Researcher: The target is the bacterial penicillinase repressor, with this sequence: MVCGKLEIDILNSFWNLIEENEDRDISIQDIVDDLSANGIDRAYTTIKTVMDRLTVKSILVRYKVGKKFFYKATMNRREMALDAVQSVAEQFFNGSHIEMMKFIEHECQHLLV

The starting design is a 74-residue minibinder: SEQDELQRAFRILGILLERAKAAGASPALIEAIKVLLEIAIKLAPEPLYYIKDGKRYRLDDNGNFVFVGDAPSQ

Predicted starting complex, target first:
């Protein structure tokens, strides 16, 4: 599964906030504020739309505490990275990790010079 | 050989990891590179090493490079 740029930025915000406090409830506004603090300014409604889309994809789970809605990521950073690497292998290398490694070697060999 | 190809890919991925860290890349990108390093290790029939400045490193269980000695033949 491959996510777009803003989706990844939102997930990184989740993981950063959770690393600070694993038990916190995370709202849309928390994400907006964190992204803004890191130079990524997006409207609340834009972030809400993307977070709701991630919820439909089961990448986030929405829940209620009192009268407020919060979100939780269903995968940690490593789990998402594993899934993304597998998706690249499936989409472009017919599921072959060895062919993916050969591609990296061939295309990036200039880094060894 | 497959070992040689994997060894070169491993070194490339090690360089990319160091550059990503130095550039302040997102933790998600750093994790993806670590996953690729681990996949290379699982694929290779013999141990893989990262070589930098004549020194040899292996990847530990936490995804960190650990010095293991001077590089053979340089």
């Amino acid at each position: 599964m491959v996510c777009g740029k803003l989706e990844i930025d939102i997930l990184n915000s989740f993981w950063n906030l959770i690393e600070e406090n694993e038990d916190r409830d995370i709202s849309i506004q928390d994400i907006v504020d964190d992204l803004s603090a890191n130079g990524i300014d997006r409207a609340y409604t834009t972030i809400k739309t993307v977070m709701d889309r991630l919820t439909v994809k089961s990448i986030l789970v929405r829940y209620k505490v009192g009268k407020k809605f919060f979100y939780k990521a269903t995968m940690n950073r490593r789990e998402m990275a594993l899934d993304a690497v597998q998706s690249v292998a499936e989409q472009f290398f017919n599921g072959s990790h060895i062919e993916m490694m050969k591609f990296i070697e061939h295309e990036c060999q200039h880094l060894l010079v | 050989s497959e070992q040689d190809e994997l060894q070169r890919a491993f070194r490339i991925l090690g360089i990319l990891l160091e550059r990503a860290k130095a550039a302040g890349a997102s933790p998600a990108l750093i994790e993806a590179i670590k996953v690729l390093l681990e996949i290379a290790i699982k694929l290779a029939p013999e141990p893989l090493y990262y070589i930098k400045d004549g020194k040899r490193y292996r990847l530990d269980d936490n995804g960190n490079f650990v010095f293991v000695g001077d590089a053979p033949s340089q």

How does it sit on the target?

Modeller: That is uncertain, as the prediction settles on no reliable placement. All structures and binding changes here are computed from modelled interfaces, not measured.

Researcher: Is there any binding benefit from E31Q, in the binder's second helix?

Modeller: None, it's a predicted liability. Glutamine removes a negative charge, but neither version docks convincingly, so contacts can't explain the loss. The starting design remains the current lead.

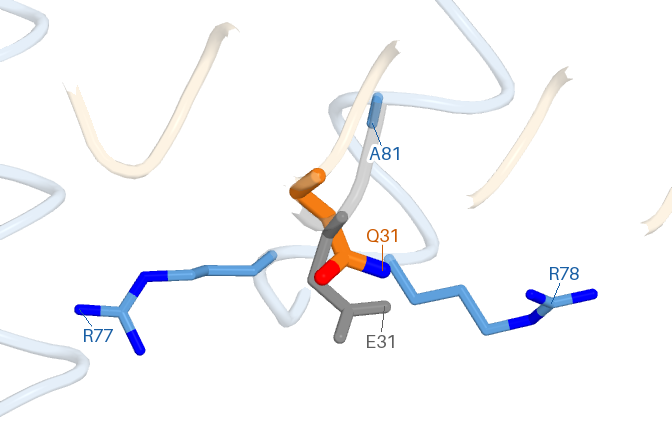
E31Q near target R77, R78 and A81, with the old side chain gray, the new one orange and target residues blue. Dashes in these pictures mark polar contacts in a single prediction; the text follows the consensus of the predictions, so the two can differ.

Researcher: Does E5H, in the first helix, weaken or strengthen the association?

Modeller: It strengthens it greatly in the prediction. The binder now takes a defined position, with H5 packing against target E105 and hydrogen bonding to it. The old glutamate plausibly repelled that acidic residue. This mutant becomes the current lead.

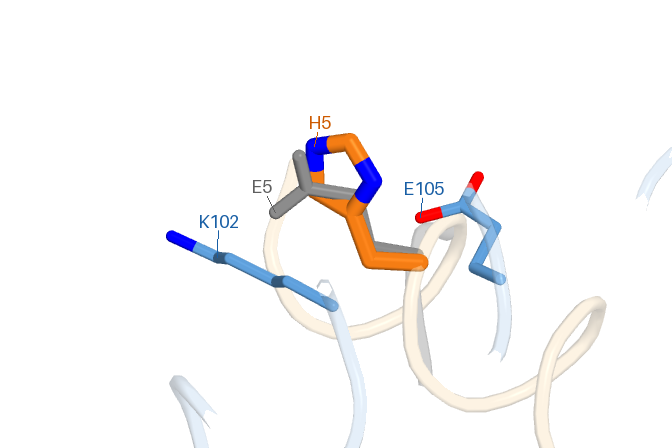
E5H beside target K102 and E105.

Researcher: If the binder carried A9G/E38I, would binding get stronger?

Modeller: No, it is predicted to weaken sharply. In the lead, first-helix A9 rests on target M101, and second-helix E38 forms a salt bridge with target R78. The mutant has no dependable placement. Glycine may loosen the helix and isoleucine cannot pair with a charge, so either could be responsible.

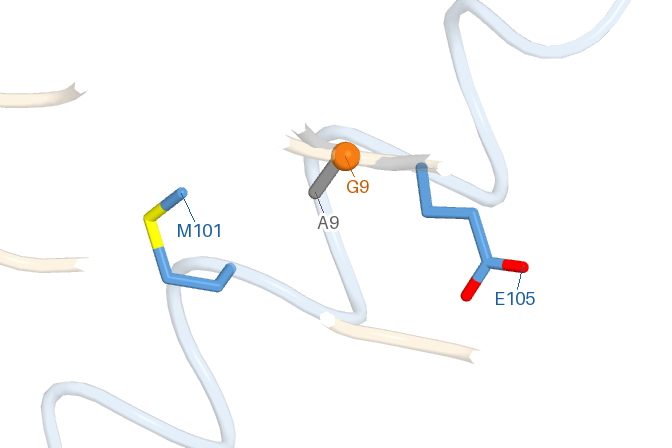
A9G beside target M101 and E105.

Researcher: Any benefit from S26D/A28L?

Modeller: Yes, a predicted benefit. Loop residue S26 only grazes target I8 and N12, whereas D26 hydrogen bonds to N12. In the second helix, A28 makes glancing contacts, while the larger leucine packs against target M80 and A81. Either change could help, and both carry forward.

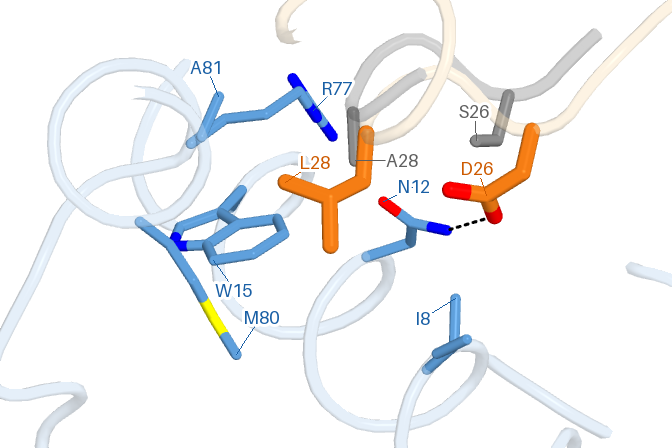
S26D and A28L among target I8, N12, M80 and A81.

Researcher: Does D26T/V35F weaken or strengthen binding?

Modeller: It weakens predicted binding severely, and the binder no longer docks reliably. The lead has D26 bonded to target N12, and second-helix V35 nestled against target A81, L82 and V85. Phenylalanine may be too bulky there, though losing the aspartate could also matter.

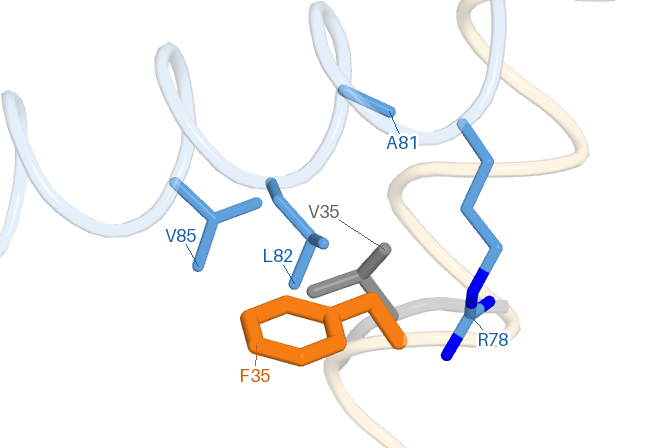
V35F among target R78, A81, L82 and V85.

Researcher: Would E31K/E38D make binding stronger?

Modeller: No, it is expected to be much weaker. Both binder glutamates form salt bridges with target R78. K31 still lies against target R77, R78 and A81 but reverses the charge, and the shorter D38 makes no lasting contact. Losing both bridges is the likely cost.

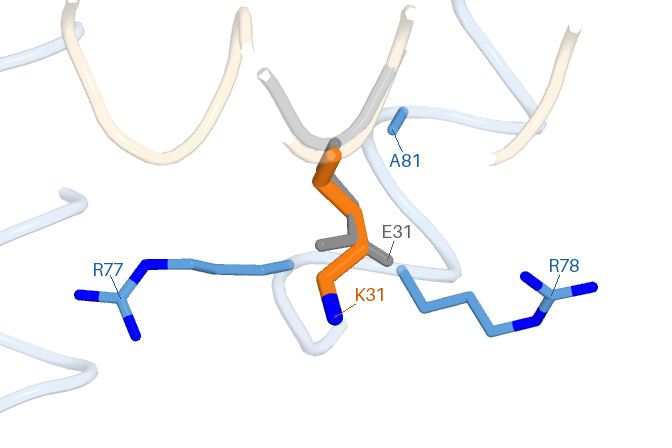
E31K beside target R77, R78 and A81.

Researcher: Is anything gained from L28Y?

Modeller: No predicted benefit, and no harm. Tyrosine keeps leucine's contacts with target M80 and A81, reaches target I8 and W15, and hydrogen bonds to the M80 backbone. Elsewhere, binder H5 picks up target K102, while binder L43 loses target I98. The wider contact brings no net gain, so L28 stays.

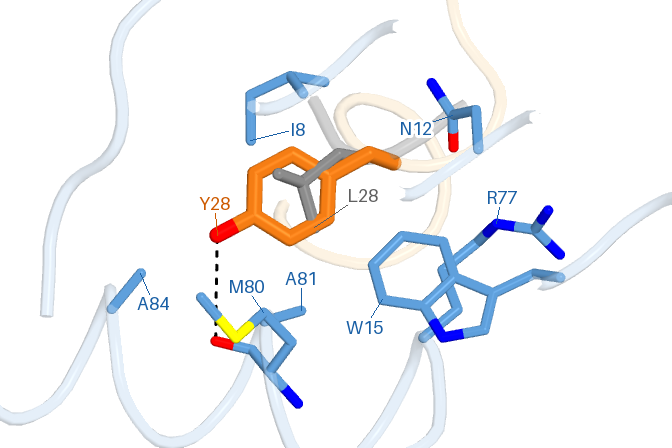
L28Y among target I8, W15, M80 and A81.

Researcher: Does A9Y/I39W loosen or tighten the association?

Modeller: It loosens it greatly, as modelled. Y9 adds target I104 to alanine's M101 contact, and second-helix W39 adds target V85 and M100 to isoleucine's H97 and M101. Binder L43 gains M101 too, but binder E2 and L6 lose target I98, and binder L13 loses M101. The large rings may push neighbouring side chains off the surface.

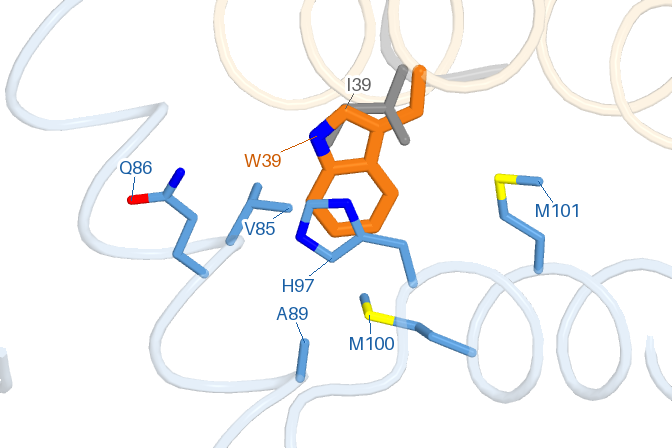
I39W among target V85, H97, M100 and M101.

Researcher: With H5K/L43S, would binding get stronger?

Modeller: No, the prediction is weaker. K5 still lies against target E105 but lacks histidine's hydrogen bond. Second-helix L43 covers target H97 and I98, which the small, polar serine hardly reaches. Both losses could contribute.

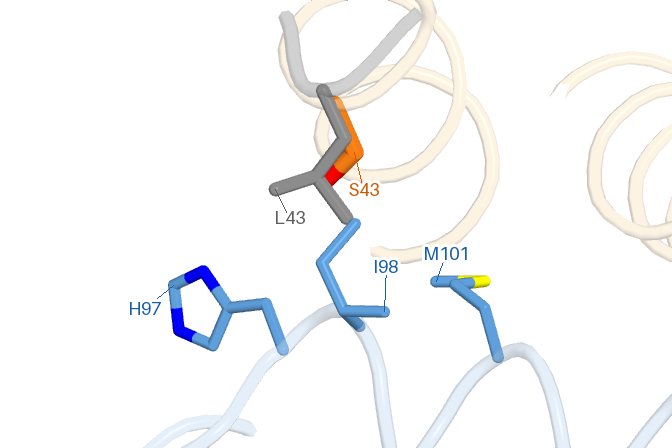
L43S near target H97, I98 and M101.

Researcher: Any binding benefit from E2D/E31L?

Modeller: None, it's a computed liability. First-helix D2 keeps the contact with target I98 and adds a salt bridge to target K102, which binder H5 now touches too. But L31 retains only target R77, giving up A81 and the R78 bridge, and binder P27 loses R77. Those losses seem to outweigh the gains.

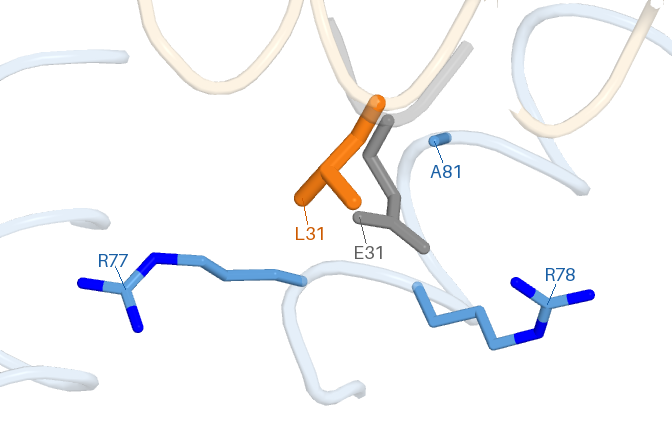
E31L beside target R77, R78 and A81.

Researcher: Does I15F/L28M weaken or strengthen the association?

Modeller: It weakens it in the prediction. First-helix F15 meets target L111 as isoleucine does, and M28 adds target I8 and W15 to leucine's M80 and A81. The contacts leave this decline unexplained.

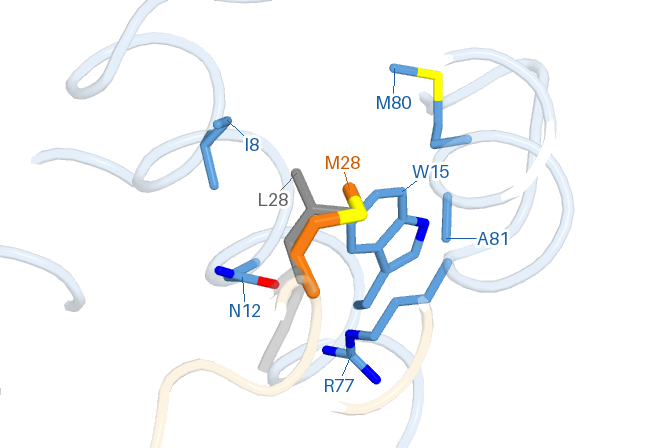
L28M among target I8, W15, M80 and A81.

Researcher: If the binder carried R11Q, would it bind more strongly?

Modeller: No, predicted binding stays about the same. Either side chain at this first-helix position leans on target L112, which suggests the charge matters little. The lead keeps R11.

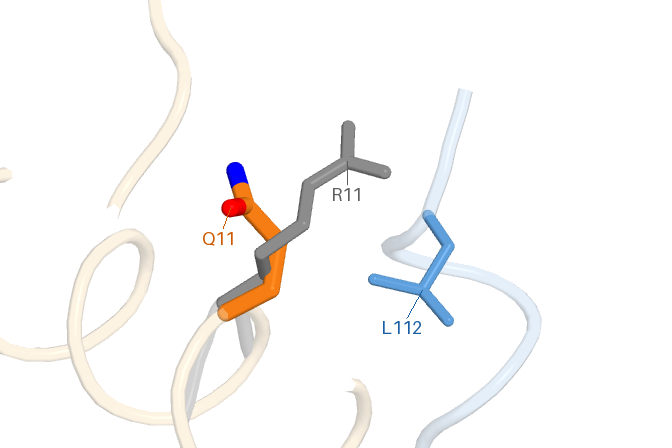
R11Q beside target L112.

Researcher: Does H5Y/P27R bring any benefit?

Modeller: Yes, a predicted one. Y5 gives up the hydrogen bond to target E105 but packs against both it and target K102. At the start of the second helix, P27 rests on target N12 and R77. Arginine instead hydrogen bonds to target N16 and forms a salt bridge with target E19, while still touching R77.

These gains apparently outweigh the like charge of R77 nearby and some lost packing: binder E2 and L6 leave target I98, and binder A9 leaves target M101. The credit can't be divided, and both changes join the current lead.

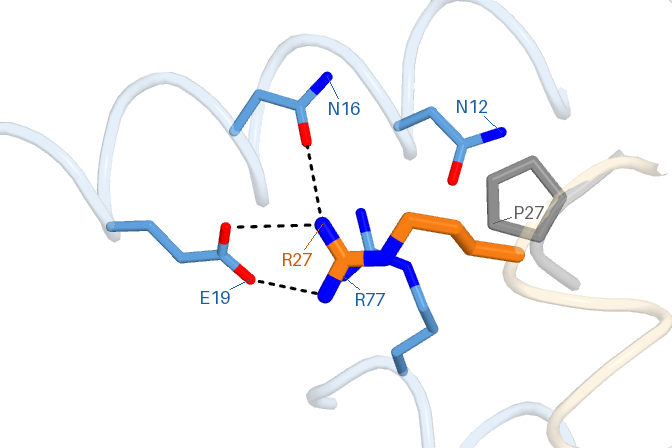
P27R among target N12, N16, E19 and R77.

Researcher: Does V35A/I39Y weaken or strengthen binding?

Modeller: It weakens computed binding greatly. Of valine's target partners A81, L82 and V85, alanine keeps only L82. Y39 holds target H97 but trades M101 for V85. A gap at one position and a poorly fitting ring at the other could each disturb this hydrophobic patch.

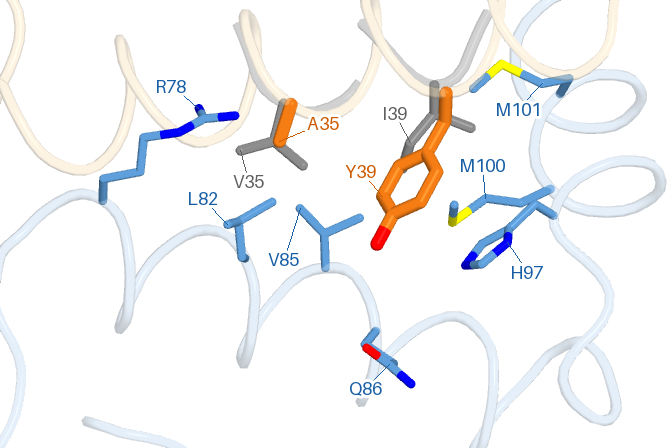
V35A and I39Y among target L82, V85, H97 and M101.

Researcher: Would binding get stronger with A9S/E31D?

Modeller: No, it is predicted to fall steeply. A9 only brushes target M101 and E105 in this lead, while serine makes backbone hydrogen bonding contact there. D31 touches target R77, now also E31's only steady partner. However, binder L13 loses target I104 and binder L28 loses R77, so the new polar contact may come at the expense of packing.

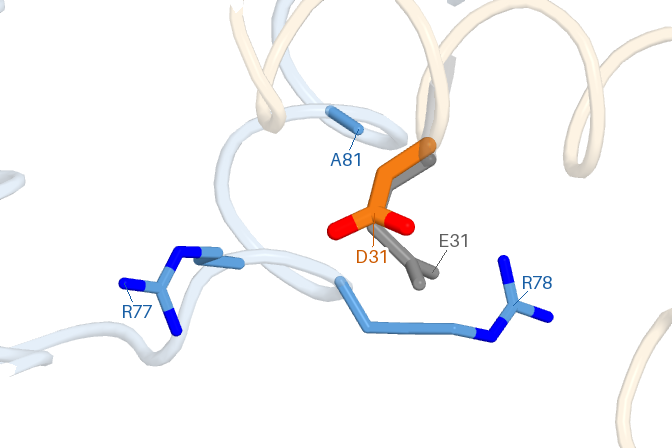
E31D beside target R77, R78 and A81.

Researcher: Any benefit from D4E/D26S?

Modeller: None, it's a modelled liability. First-helix position 4 has no regular target partner with either residue. Serine at 26 loses the hydrogen bond to target N12 and scarcely meets it, making that the likelier cause.

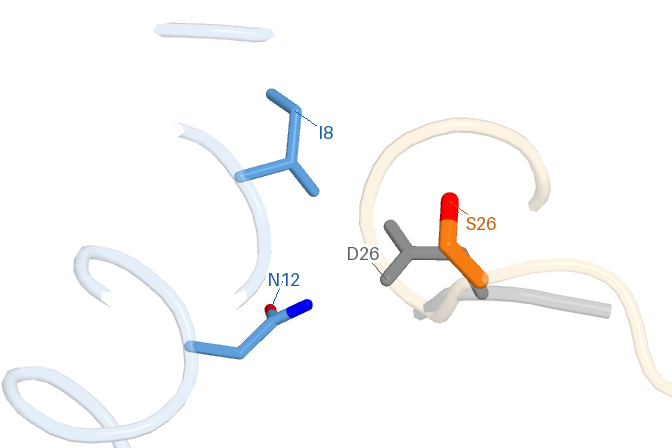
D26S near target I8 and N12.

Researcher: Does L6F weaken or strengthen the association?

Modeller: It is predicted to weaken it. Leucine and phenylalanine both reach target M101 from the first helix, so the contacts offer no explanation. The rigid ring may simply fit less well.

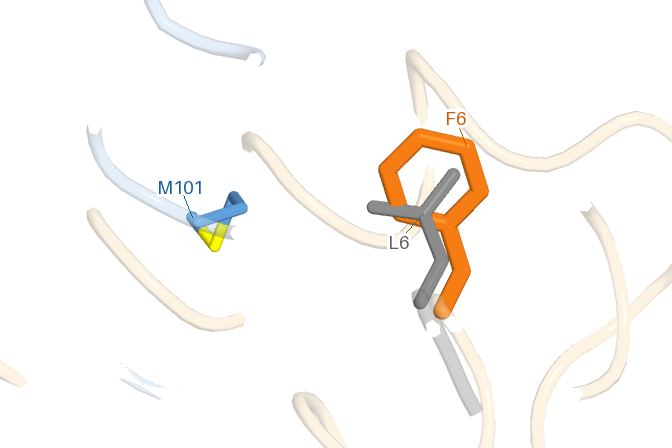
L6F beside target M101.

Researcher: If the binder carried Y5W/L43T, would binding get stronger?

Modeller: No, it is expected to weaken. W5 adds target I98 and M101 to tyrosine's K102 and E105, and binder A9 gains E105. But T43 keeps only I98, losing target H97. Binder L6 and A40 also lose M101, and binder I12 loses target I104. Tryptophan may displace its neighbours, or threonine may be too small.

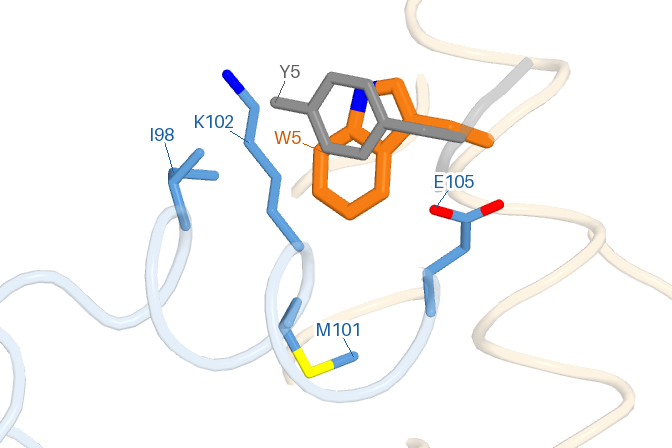
Y5W among target I98, M101, K102 and E105.

Researcher: Which design ranks best overall?

Modeller: The one carrying E5Y/S26D/P27R/A28L relative to the start. Its predicted binding is far better than the starting design's, and its interface is modelled with confidence. Its sequence is: SEQDYLQRAFRILGILLERAKAAGADRLLIEAIKVLLEIAIKLAPEPLYYIKDGKRYRLDDNGNFVFVGDAPSQ

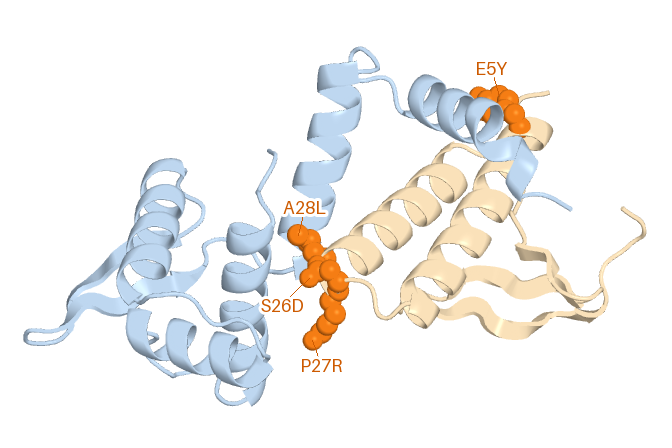
The whole final complex, with the target pale blue, the binder pale orange and side chains that differ from the start as orange spheres.

Researcher: What does this target want from a binder?

Modeller: The predictions favor two helices presenting medium-sized aliphatic side chains. Binder V35, L36, I39 and L43, along with the small A40, cover the target surface from A81, L82 and V85 to H97, I98, M100 and M101. Binder L6, I12, L13, I15 and L16 follow target M101, I104, C108, L111 and L112. At binder position 28, leucine or tyrosine suits target M80 and A81.

Around that core, they favor matched polar partners: binder D26 for target N12, R27 for target N16 and E19, R8 for target E105, and glutamates at 31 and 38 beside target R77 and R78. At position 5 they favor histidine or tyrosine facing E105, and replacing glutamate there with histidine is the one gain traced to a single change.

They argue against an acid at 5, replacing the glutamates at 31 and 38, aromatic rings at 6, 9, 35 or 39, and smaller side chains at 35 or 43, though most of those warnings rest on paired changes. Touching more of the target is not enough to improve predicted binding, especially when existing packing is lost.